# Reshaping a minibinder for a GvpL/GvpF protein

The target is the gas vesicle synthesis protein GvpLGvpF from Actinomycetes.

Target sequence: MTATYVYGLVAAGTTLPDDLVGLGPSGRVSLVEHDGVAAIVGDVPDRPLGTRDDLTAHEAVVDTVAAATTVLPMRFPAVVEDSQVVDELLAPHQDRFLRALEQLDGMVQYSLKGRYVEEVLLKEIVEEEPAVAELQERIRGVSEDASYYDRVKLGEIVAKAMEERRDVDANDILDRISPFAEQASPTTPPQPDEVVDIAFLVRRDGVEQFESEVEELGADTHEWLRLRLLGPLAPYDFVPAEE

Starting binder: MTIEEEFREMIRKLKRMLRELIRMFRKLMNNDDDDKEELKKEFKKKLEEFRDELNEAADFFKDFKEDFPAEYDEYMKIFRDLHQFYIQFRVLLL

Predicted complex (target, then binder):
């Protein structure tokens, strides 16, 4: 018994793109059909999975399929015994997979990421926060030991000001772009100078308009914000929750 | 190297860089006049390198956050603390 790697699920009768290269030794990617659903499968390396290259190869397969057709992505890693792809994966979950494929039909994911132009942000915060100017003055010409608490406080005040601005600006960006998407899934970035990290679920027939609105946002904000749009991606952030 | 091992090494590298920045900053604040302008240039360069590494680690964490569910809040705090040190130094160079 050998193992089979599973990248994701598509409707039965789907034709895969020609250029797929899987993470397994053969590089081959194919379909295993059962009733209304098919699994996108390949061989498994003779070693544990878990490297960044493994995940990247998984995502490359799923994202390439997502560019062409509706796909329900599996979470990396997804390994099944060869004899069990139909009996353990496809057959018991037909209704769930078909509903998820229907909910995602005609959709792709885009990720919008935005980061402040740091020099602009910091100068505005320093000008607007009297406590920052006061701390800078108290720190001037003081030894490292004697200024320690003031320097910690300075970092705290500026970081809090950055977070407050981010919350306002992120909501403004979300409100501007959301009308051009079916769903949005924002996340809070780890650093306060990152304004937005938003997944959007976008209708395939609406992608040109969505991209145009993001481009106009970029033009309107270019002095203080740097945007990056990634896609089309598989709808990772919009997979319906398991029951 | 697994995603988890790679990320932990990124965090260890950032902590090493921060210790070096703190050491360099002490020299700057304690009025070493002979080489102060050259030391300031070196500090500024190291601070930019730290920012770049911090951004890379934060991007990595965002892309793979579901691989760290038990440690999520801990890592978010680490990023906040590292960034506050960066901001502290950055604002003092304005």
């Amino acid at each position: 018994m050998t193992a089979t790697y599973v990248y994701g699920l598509v409707a039965a009768g789907t034709t895969l793109p020609d250029d797929l290269v899987g993470l397994g030794p053969s590089g081959r990617v194919s379909l295993v059909e059962h009733d209304g659903v098919a699994a996108i499968v390949g061989d498994v390396p003779d070693r544990p999975l878990g490297t960044r290259d493994d995940l990247t190869a998984h995502e490359a397969v799923v994202d390439t399929v997502a560019a062409a057709t509706t796909v329900l992505p599996m979470r990396f890693p997804a390994v099944v015994e060869d004899s069990q792809v139909v009996d353990e994966l496809l057959a018991p979950h037909q209704d769930r997979f078909l509903r998820a494929l229907e909910q995602l039909d005609g959709m792709v994911q885009y990720s919008l990421k935005g980061r402040y132009v740091e020099e602009v942000l910091l100068k505005e915060i320093v000008e607007e926060e009297p406590a920052v100017a006061e701390l800078q003055e108290r720190i001037r010409g003081v030894s490292e030991d004697a200024s320690y608490y003031d320097r910690v406080k300075l970092g705290e005040i500026v970081a809090k000001a950055m977070e407050e601005r981010r919350d306002v600006d992120a909501n403004d960006i979300l409100d501007r772009i959301s009308p051009f998407a079916e769903q949005a899934s924002p996340t809070t970035p780890p650093q306060p100078d990152e304004v937005v990290d938003i997944a959007f679920l976008v209708r395939r027939d609406g992608v040109e308009q969505f991209e145009s609105e993001v481009e106009e946002l970029g033009a309107d904000t270019h002095e203080w914000l740097r945007l990056r749009l990634l896609g089309p991606l598989a709808p990772y952030d919009f997979v319906p929750a398991e029951e | 190297m697994t995603i988890e091992e790679e990320f932990r090494e990124m965090i260890r590298k950032l902590k090493r860089m921060l210790r070096e920045l703190i050491r360099m900053f002490r020299k700057l604040m304690n009025n070493d006049d002979d080489d102060k302008e050259e030391l300031k240039k070196e500090f500024k360069k190291k601070l930019e390198e730290f920012r770049d590494e911090l951004n890379e680690a934060a991007d990595f964490f965002k892309d793979f956050k579901e691989d760290f569910p038990a440690e999520y809040d801990e890592y978010m705090k680490i990023f906040r603390d590292l960034h506050q040190f960066y901001i502290q130094f950055r604002v003092l160079l304005l």

Every structure and binding outcome here is computed from a model, not measured.

## E6A and K65Y

Should E6A with K65Y bind worse than the starting design, our first incumbent? No, predicted binding is about the same. In binder helix 1, A6 gives up a salt bridge to target R52, but binder D63 forms one instead, perhaps compensating. In helix 2, K65 only grazed target T187, and tyrosine finds no steady partner. The incumbent stays.

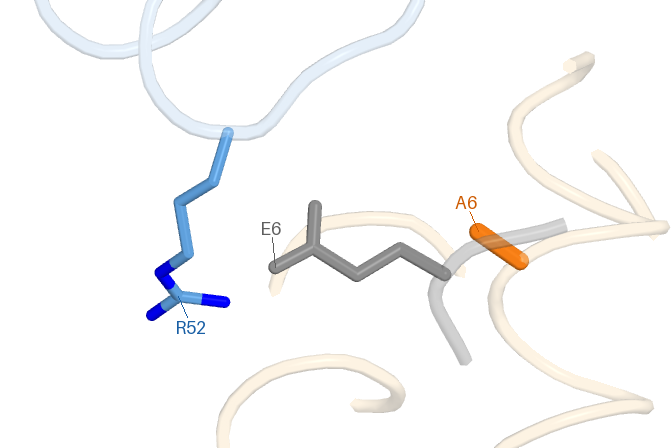
E6A near target R52, with the old side chain gray, the new one orange and target residues blue. In every panel, a dashed line is a polar contact in that particular model; some don't hold up in repeat predictions, and the text doesn't count them.

## F25W, F60S and V91R

Does this variant outperform the incumbent? No, it is predicted to do far worse, and no reliable binding geometry emerges. Binder F25 lay against target E144 and R151, and F60 against target R52. V91, in helix 3, nestled against target L154 and V158. A long, charged arginine plausibly suits that greasy spot poorly, though no substitution is tested alone.

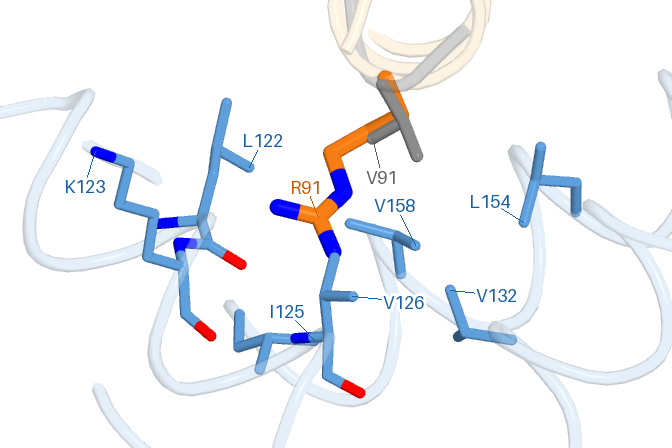
V91R laid onto the earlier design's pose, near target L122, V126, L154 and V158.

## F64A and M76L

Do F64A and M76L favor binding or disfavor it? Neither, the prediction suggests. Shrinking binder F64 removes its contact with target L55, while leucine takes over methionine's place against target P190. Losing the ring at 64 appears tolerable here, but the incumbent stays.

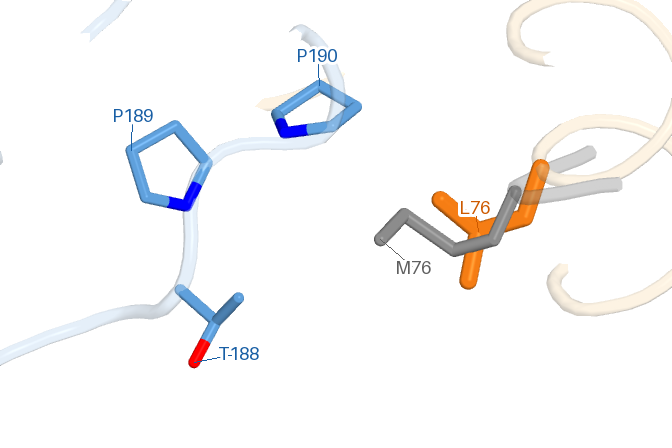
M76L beside target T188, P189 and P190.

## E6D, F64Y and L94F

Should we expect weaker binding from these substitutions? No, the model puts it about level. The shorter binder D6 hardly reaches target R52, but Y64 touches both that arginine and target L55. At the binder's tail, F94 rests on target L122 and V126, which leucine only brushed. The added contact brings no net gain, so nothing is kept.

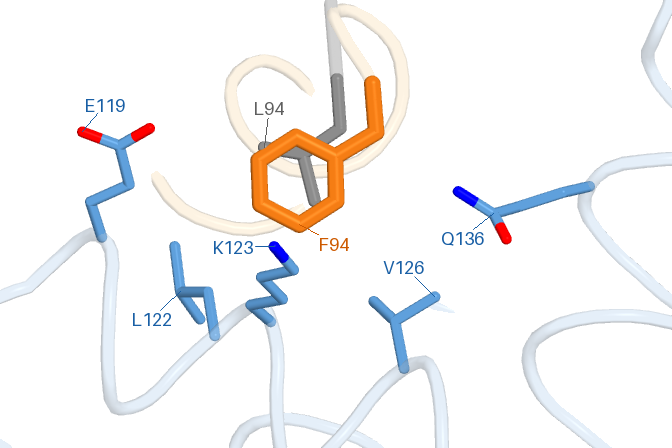
L94F near target L122 and V126.

## M29K, N55D, M76L and Q84E

Does this combination beat the incumbent? No, they are predicted to perform alike. Binder K29 trades methionine's contact with target E144 for hydrogen bonds to the backbone of target I139 and V142. D55 forms a salt bridge with target R115 as binder D59 loses its own. L76 still meets target P190, and E84 sits beside the like-charged target E156. Gains and losses may cancel, and the incumbent stands.

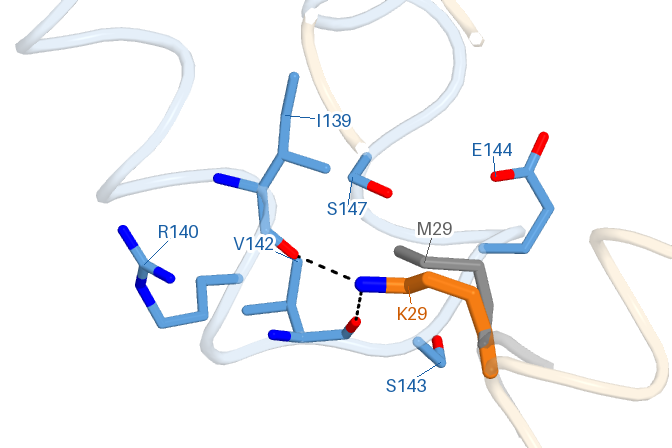
M29K beside target I139, V142 and S143.

## F25W, F60D and E66A

Do these substitutions help or hinder? Neither, by the prediction. Binder W25 keeps target E144 but loses R151. D60 replaces a ring's contact with target R52 by a salt bridge, while A66 gives up the bridge to target R75. Nothing is kept, but tryptophan's tolerance here strengthens the suspicion that V91R caused the earlier collapse.

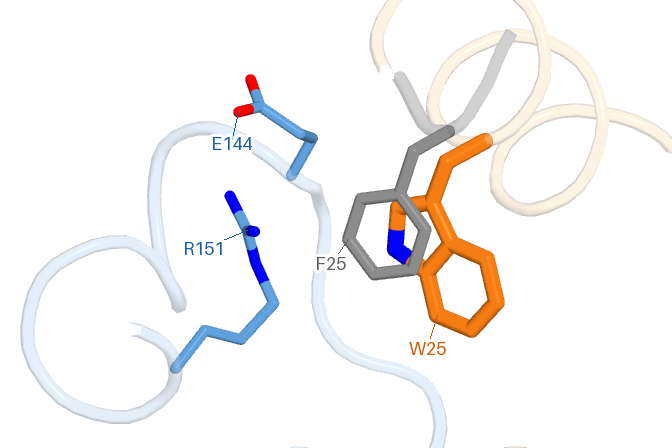
F25W near target E144 and R151.

## A58L, F60M, E66L and Y86Q

Should this variant bind less well than the incumbent? No, predicted binding is similar, although the binder shifts position. Its L58 keeps target P190 but loses Q191, M60 only skims target R52, and L66 cannot bridge to target R75. Q86 drops tyrosine's hydrogen bond to target E118. The contacts do not explain why these losses cost so little. The incumbent remains.

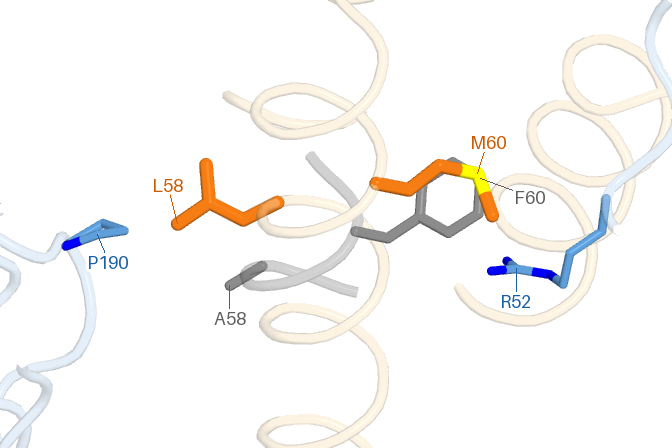
A58L and F60M near target P190 and R52, with the old binder laid onto the new pose.

## M29H, F60Y and K65Q

Does this variant come out ahead? No, the model rates it about even. Binder H29 adds a hydrogen bond to the backbone of target V142, Y60 leans on target R52 as phenylalanine did, and Q65 makes no lasting contact. Binder N55 and D59 lose their links to target R115, possibly offsetting the new bond. None is retained.

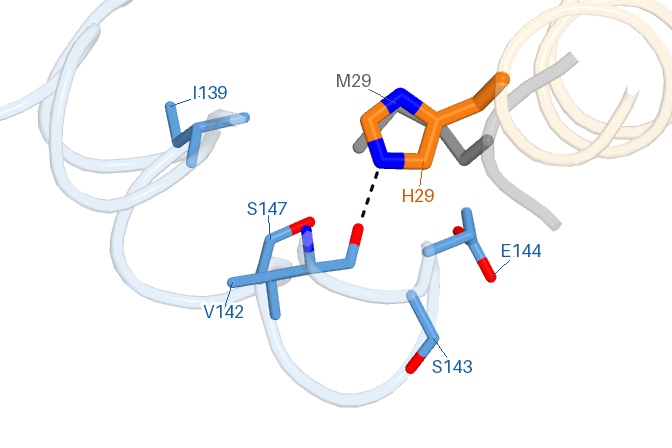
M29H beside target V142, S143 and E144.

## E6W, N30K, R51F and Q84Y

Do these substitutions favor binding? They strongly disfavor it in the prediction. Binder W6 loses the salt bridge to target R52, and K30 loses a faint contact with target E144. F51 puts an uncharged ring near target R115, E118 and D193, while Y84 lies across target G155, E156 and A159. Bulky aromatics may suit these charged surroundings poorly, but the contacts identify no single culprit.

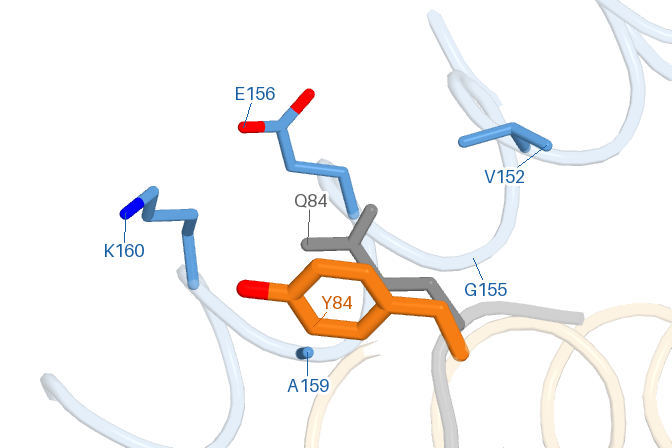
Q84Y against target G155, E156 and A159.

## D67Q and I87F

Should D67Q with I87F bind worse than the incumbent? No, it is predicted to bind better. In binder helix 3, I87 touched target V158 and M162. Phenylalanine keeps both and extends to target E118, L122, P192 and D193, apparently filling a largely hydrophobic pocket more completely. Binder Q67 only grazes target F76, making the ring the likelier contributor. Both substitutions enter the new incumbent.

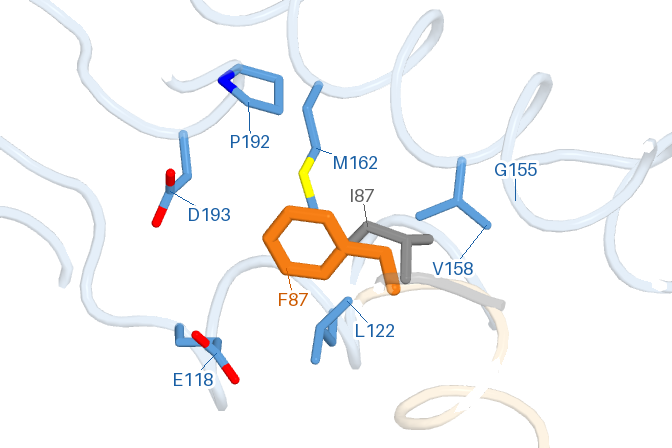
I87F among target E118, L122, V158, M162, P192 and D193.

## Q67F, M76L and H83F

Does this trio outperform the new incumbent? No, their predicted binding is alike. Binder F67 settles against target F76, L76 loosens its touch on target P190, and F83 covers target Q191 and P192 as histidine did. More hydrophobic side chains offer no evident advantage here and are not kept.

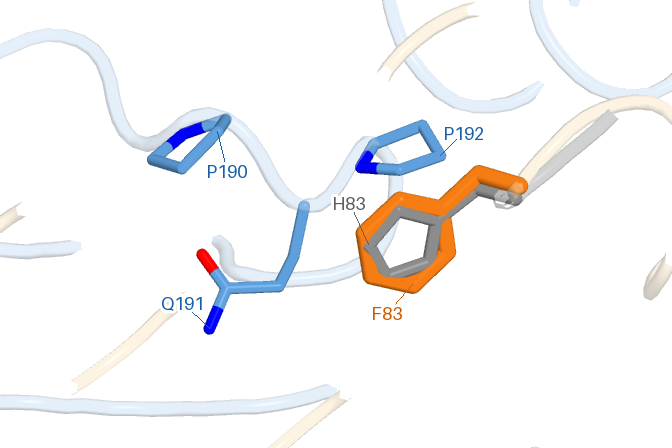
H83F beside target Q191 and P192.

## I3Q, F64M, E66R and R90F

Is binding favored or disfavored by this set? Disfavored, the model says. Binder Q3 loses the backbone hydrogen bond to target G50 and the contact with target L55, and M64 lets go of target R52 and L55. F90 still touches target L122 but forfeits arginine's salt bridges to target E118 and E119. A new bridge from binder R66 to target D237 apparently cannot compensate.

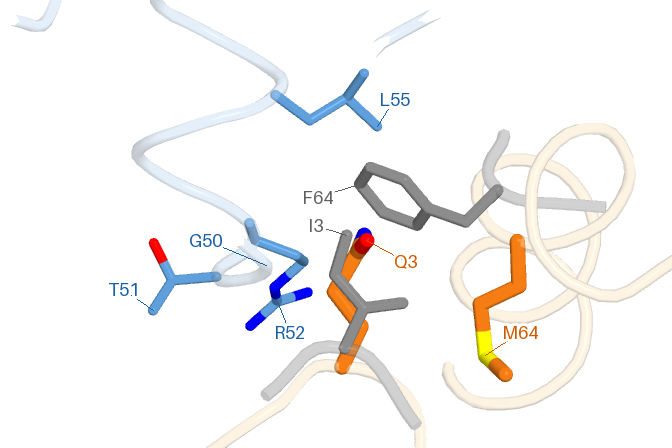
I3Q and F64M near target G50, T51, R52 and L55.

## I22E, K62E, H83N and F85H

Should this variant fall behind the incumbent? No, it is expected to bind better. Binder K62 sat near the positive target K113 and R115. Glutamate turns repulsion from K113 into a salt bridge, though it now faces the negative target E194 and D197. Binder N83 gains a hydrogen bond to target Q191, as do R51 and N55. E22 and H85 make no steady contact. The polar network may explain the gain, and all four substitutions carry forward.

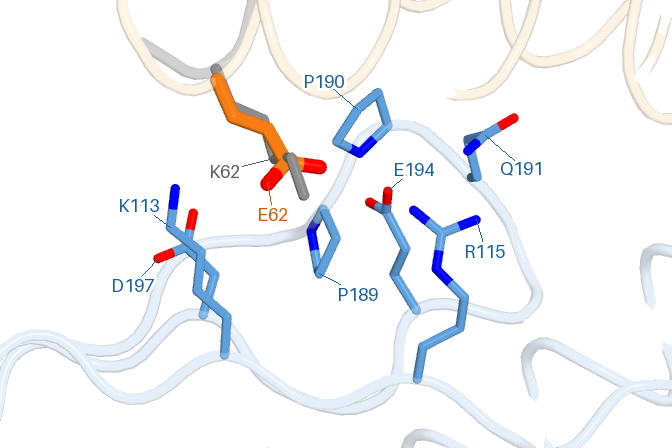
K62E among target K113, R115, E194 and D197.

## L54Q, F79Y, F87T and L94A

Does this variant surpass the incumbent? No, its predicted binding is far worse. Binder T87 touches only target V158, leaving the ring's pocket largely empty, which is the likeliest cause. Y79 adds contacts with target Q191 and P192, but binder R51 and N55 lose their hydrogen bonds to that glutamine. Positions 54 and 94 had little contact to lose.

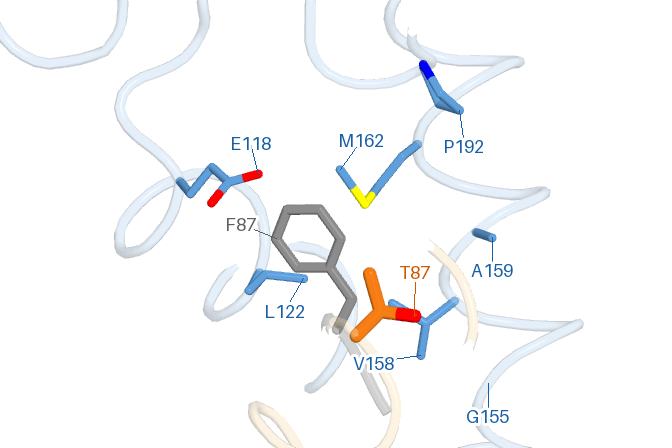
F87T among target L122, V158, M162 and P192.

## N55D, N83P, R90D and L92F

Do these substitutions help binding or hurt it? They hurt it badly in the model. Binder D55 loses hydrogen bonds to target R115 and Q191, and D90 turns attraction to target E118 into repulsion. P83 loses target Q191 and P192 and may distort helix 3. F92 abandons leucine's contacts with target I139, R151 and L154. Any of these could contribute, although N55D was tolerated in an earlier combination.

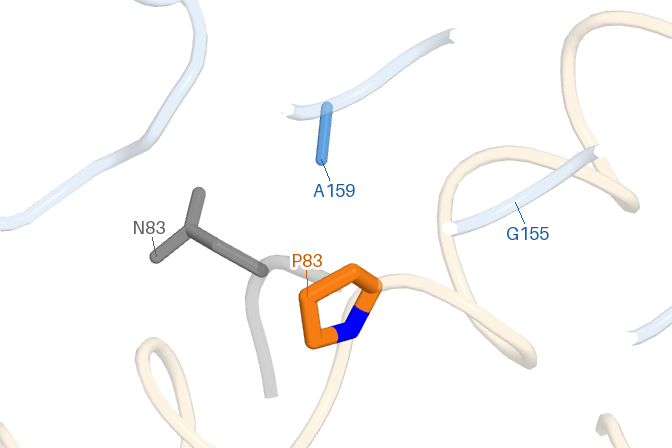
N83P near target G155 and A159, with the old binder laid onto the new pose.

## M29F, N83Q, Q84L and Q88V

Should this variant bind worse than the incumbent? Yes, that is the prediction. Binder F29 spreads over target V142, S143 and E144, and L84 trades target E156 for A159. Q83 loses the hydrogen bond to target Q191, while V88 exchanges bonding with target R151 for contact with L154. Lost polar contacts may matter, though the blame cannot be divided.

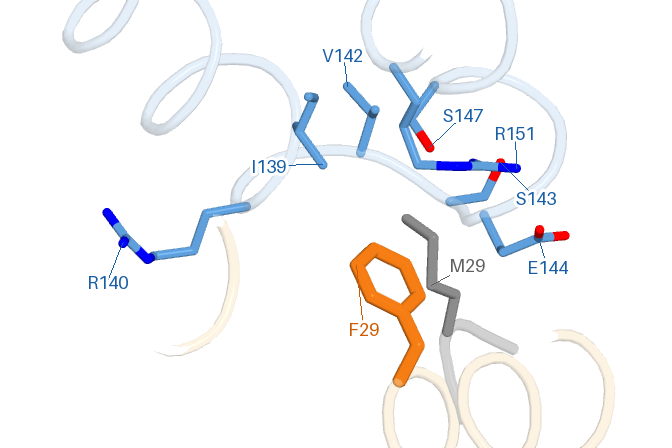
M29F beside target V142, S143 and E144.

## N55A, F60D, F64Y and M76K

Does this combination improve on the incumbent? No, it is predicted to underperform. Binder A55 cannot hydrogen-bond to target R115 or Q191, and K76 leaves target P190. D60 bridges to target R52, while Y64 keeps only target L55. F60D and F64Y each appeared earlier without net harm, so suspicion falls on positions 55 and 76.

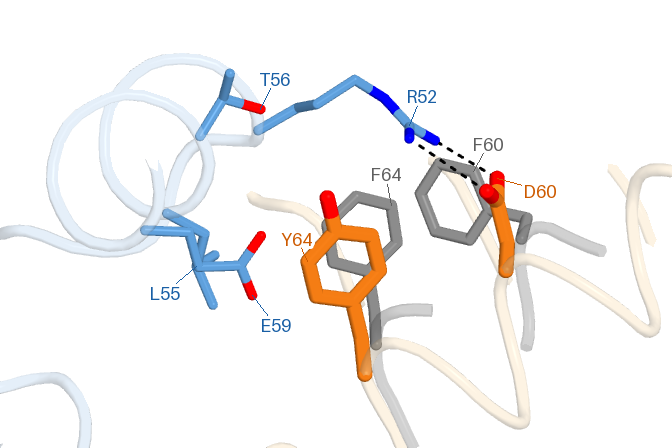
F64Y and F60D near target R52 and L55.

## M29K, Q84E and Q88A

Do these substitutions favor binding or disfavor it? They favor it in the prediction. Binder K29 again hydrogen-bonds to the backbone of target I139 and V142, and E84 lies against target G155 and E156 despite the like charge. A88 gives up hydrogen bonds to target R151 but fits against it and L154, while binder E22 now bridges to R151. M29K and Q84E brought no gain in their earlier combination, so the small alanine or the changed background may matter. All three are kept.

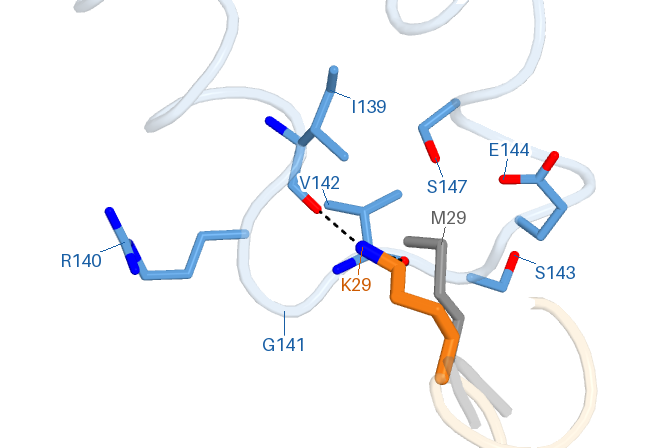
M29K beside target I139, V142 and S143.

## What this target wants

The last variant is the best overall, predicted to bind far better than the start. It carries I22E, M29K, K62E, D67Q, H83N, Q84E, F85H, I87F and Q88A.

Final binder: MTIEEEFREMIRKLKRMLRELERMFRKLKNNDDDDKEELKKEFKKKLEEFRDELNEAADFFEDFKEQFPAEYDEYMKIFRDLNEHYFAFRVLLL

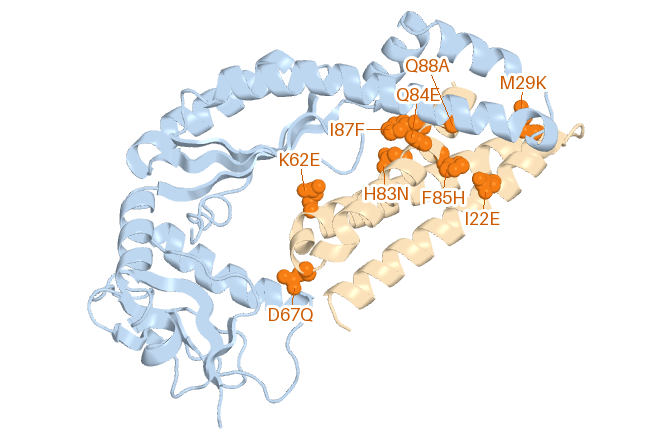
The final complex, with the target pale blue, the binder pale orange and side chains that differ from the start as orange spheres.

Because substitutions came in groups, each preference is an inference. The predictions favor a hydrophobic anchor on binder helix 3: phenylalanine at 87 between target L122, V158, M162 and P192, with aliphatic V91 and L92 against target L154. Alongside it, they favor a small residue at binder 88 and arginine at 90 facing target E118 and E119.

Around that anchor, the favored design has asparagines at binder 55 and 83 bonding to target Q191, lysine at 29 reaching the target backbone, and nonpolar side chains at 3 and 76 against target L55 and P190. Binder positions 60, 65 and 66 appear more forgiving.

The predictions argue against shrinking binder 87, placing arginine at 91, removing the positive charge at 90 or putting proline at 83. Aromatics added in bulk to the charged rim also look unpromising, as the best-supported place for an extra ring is the pocket facing binder position 87.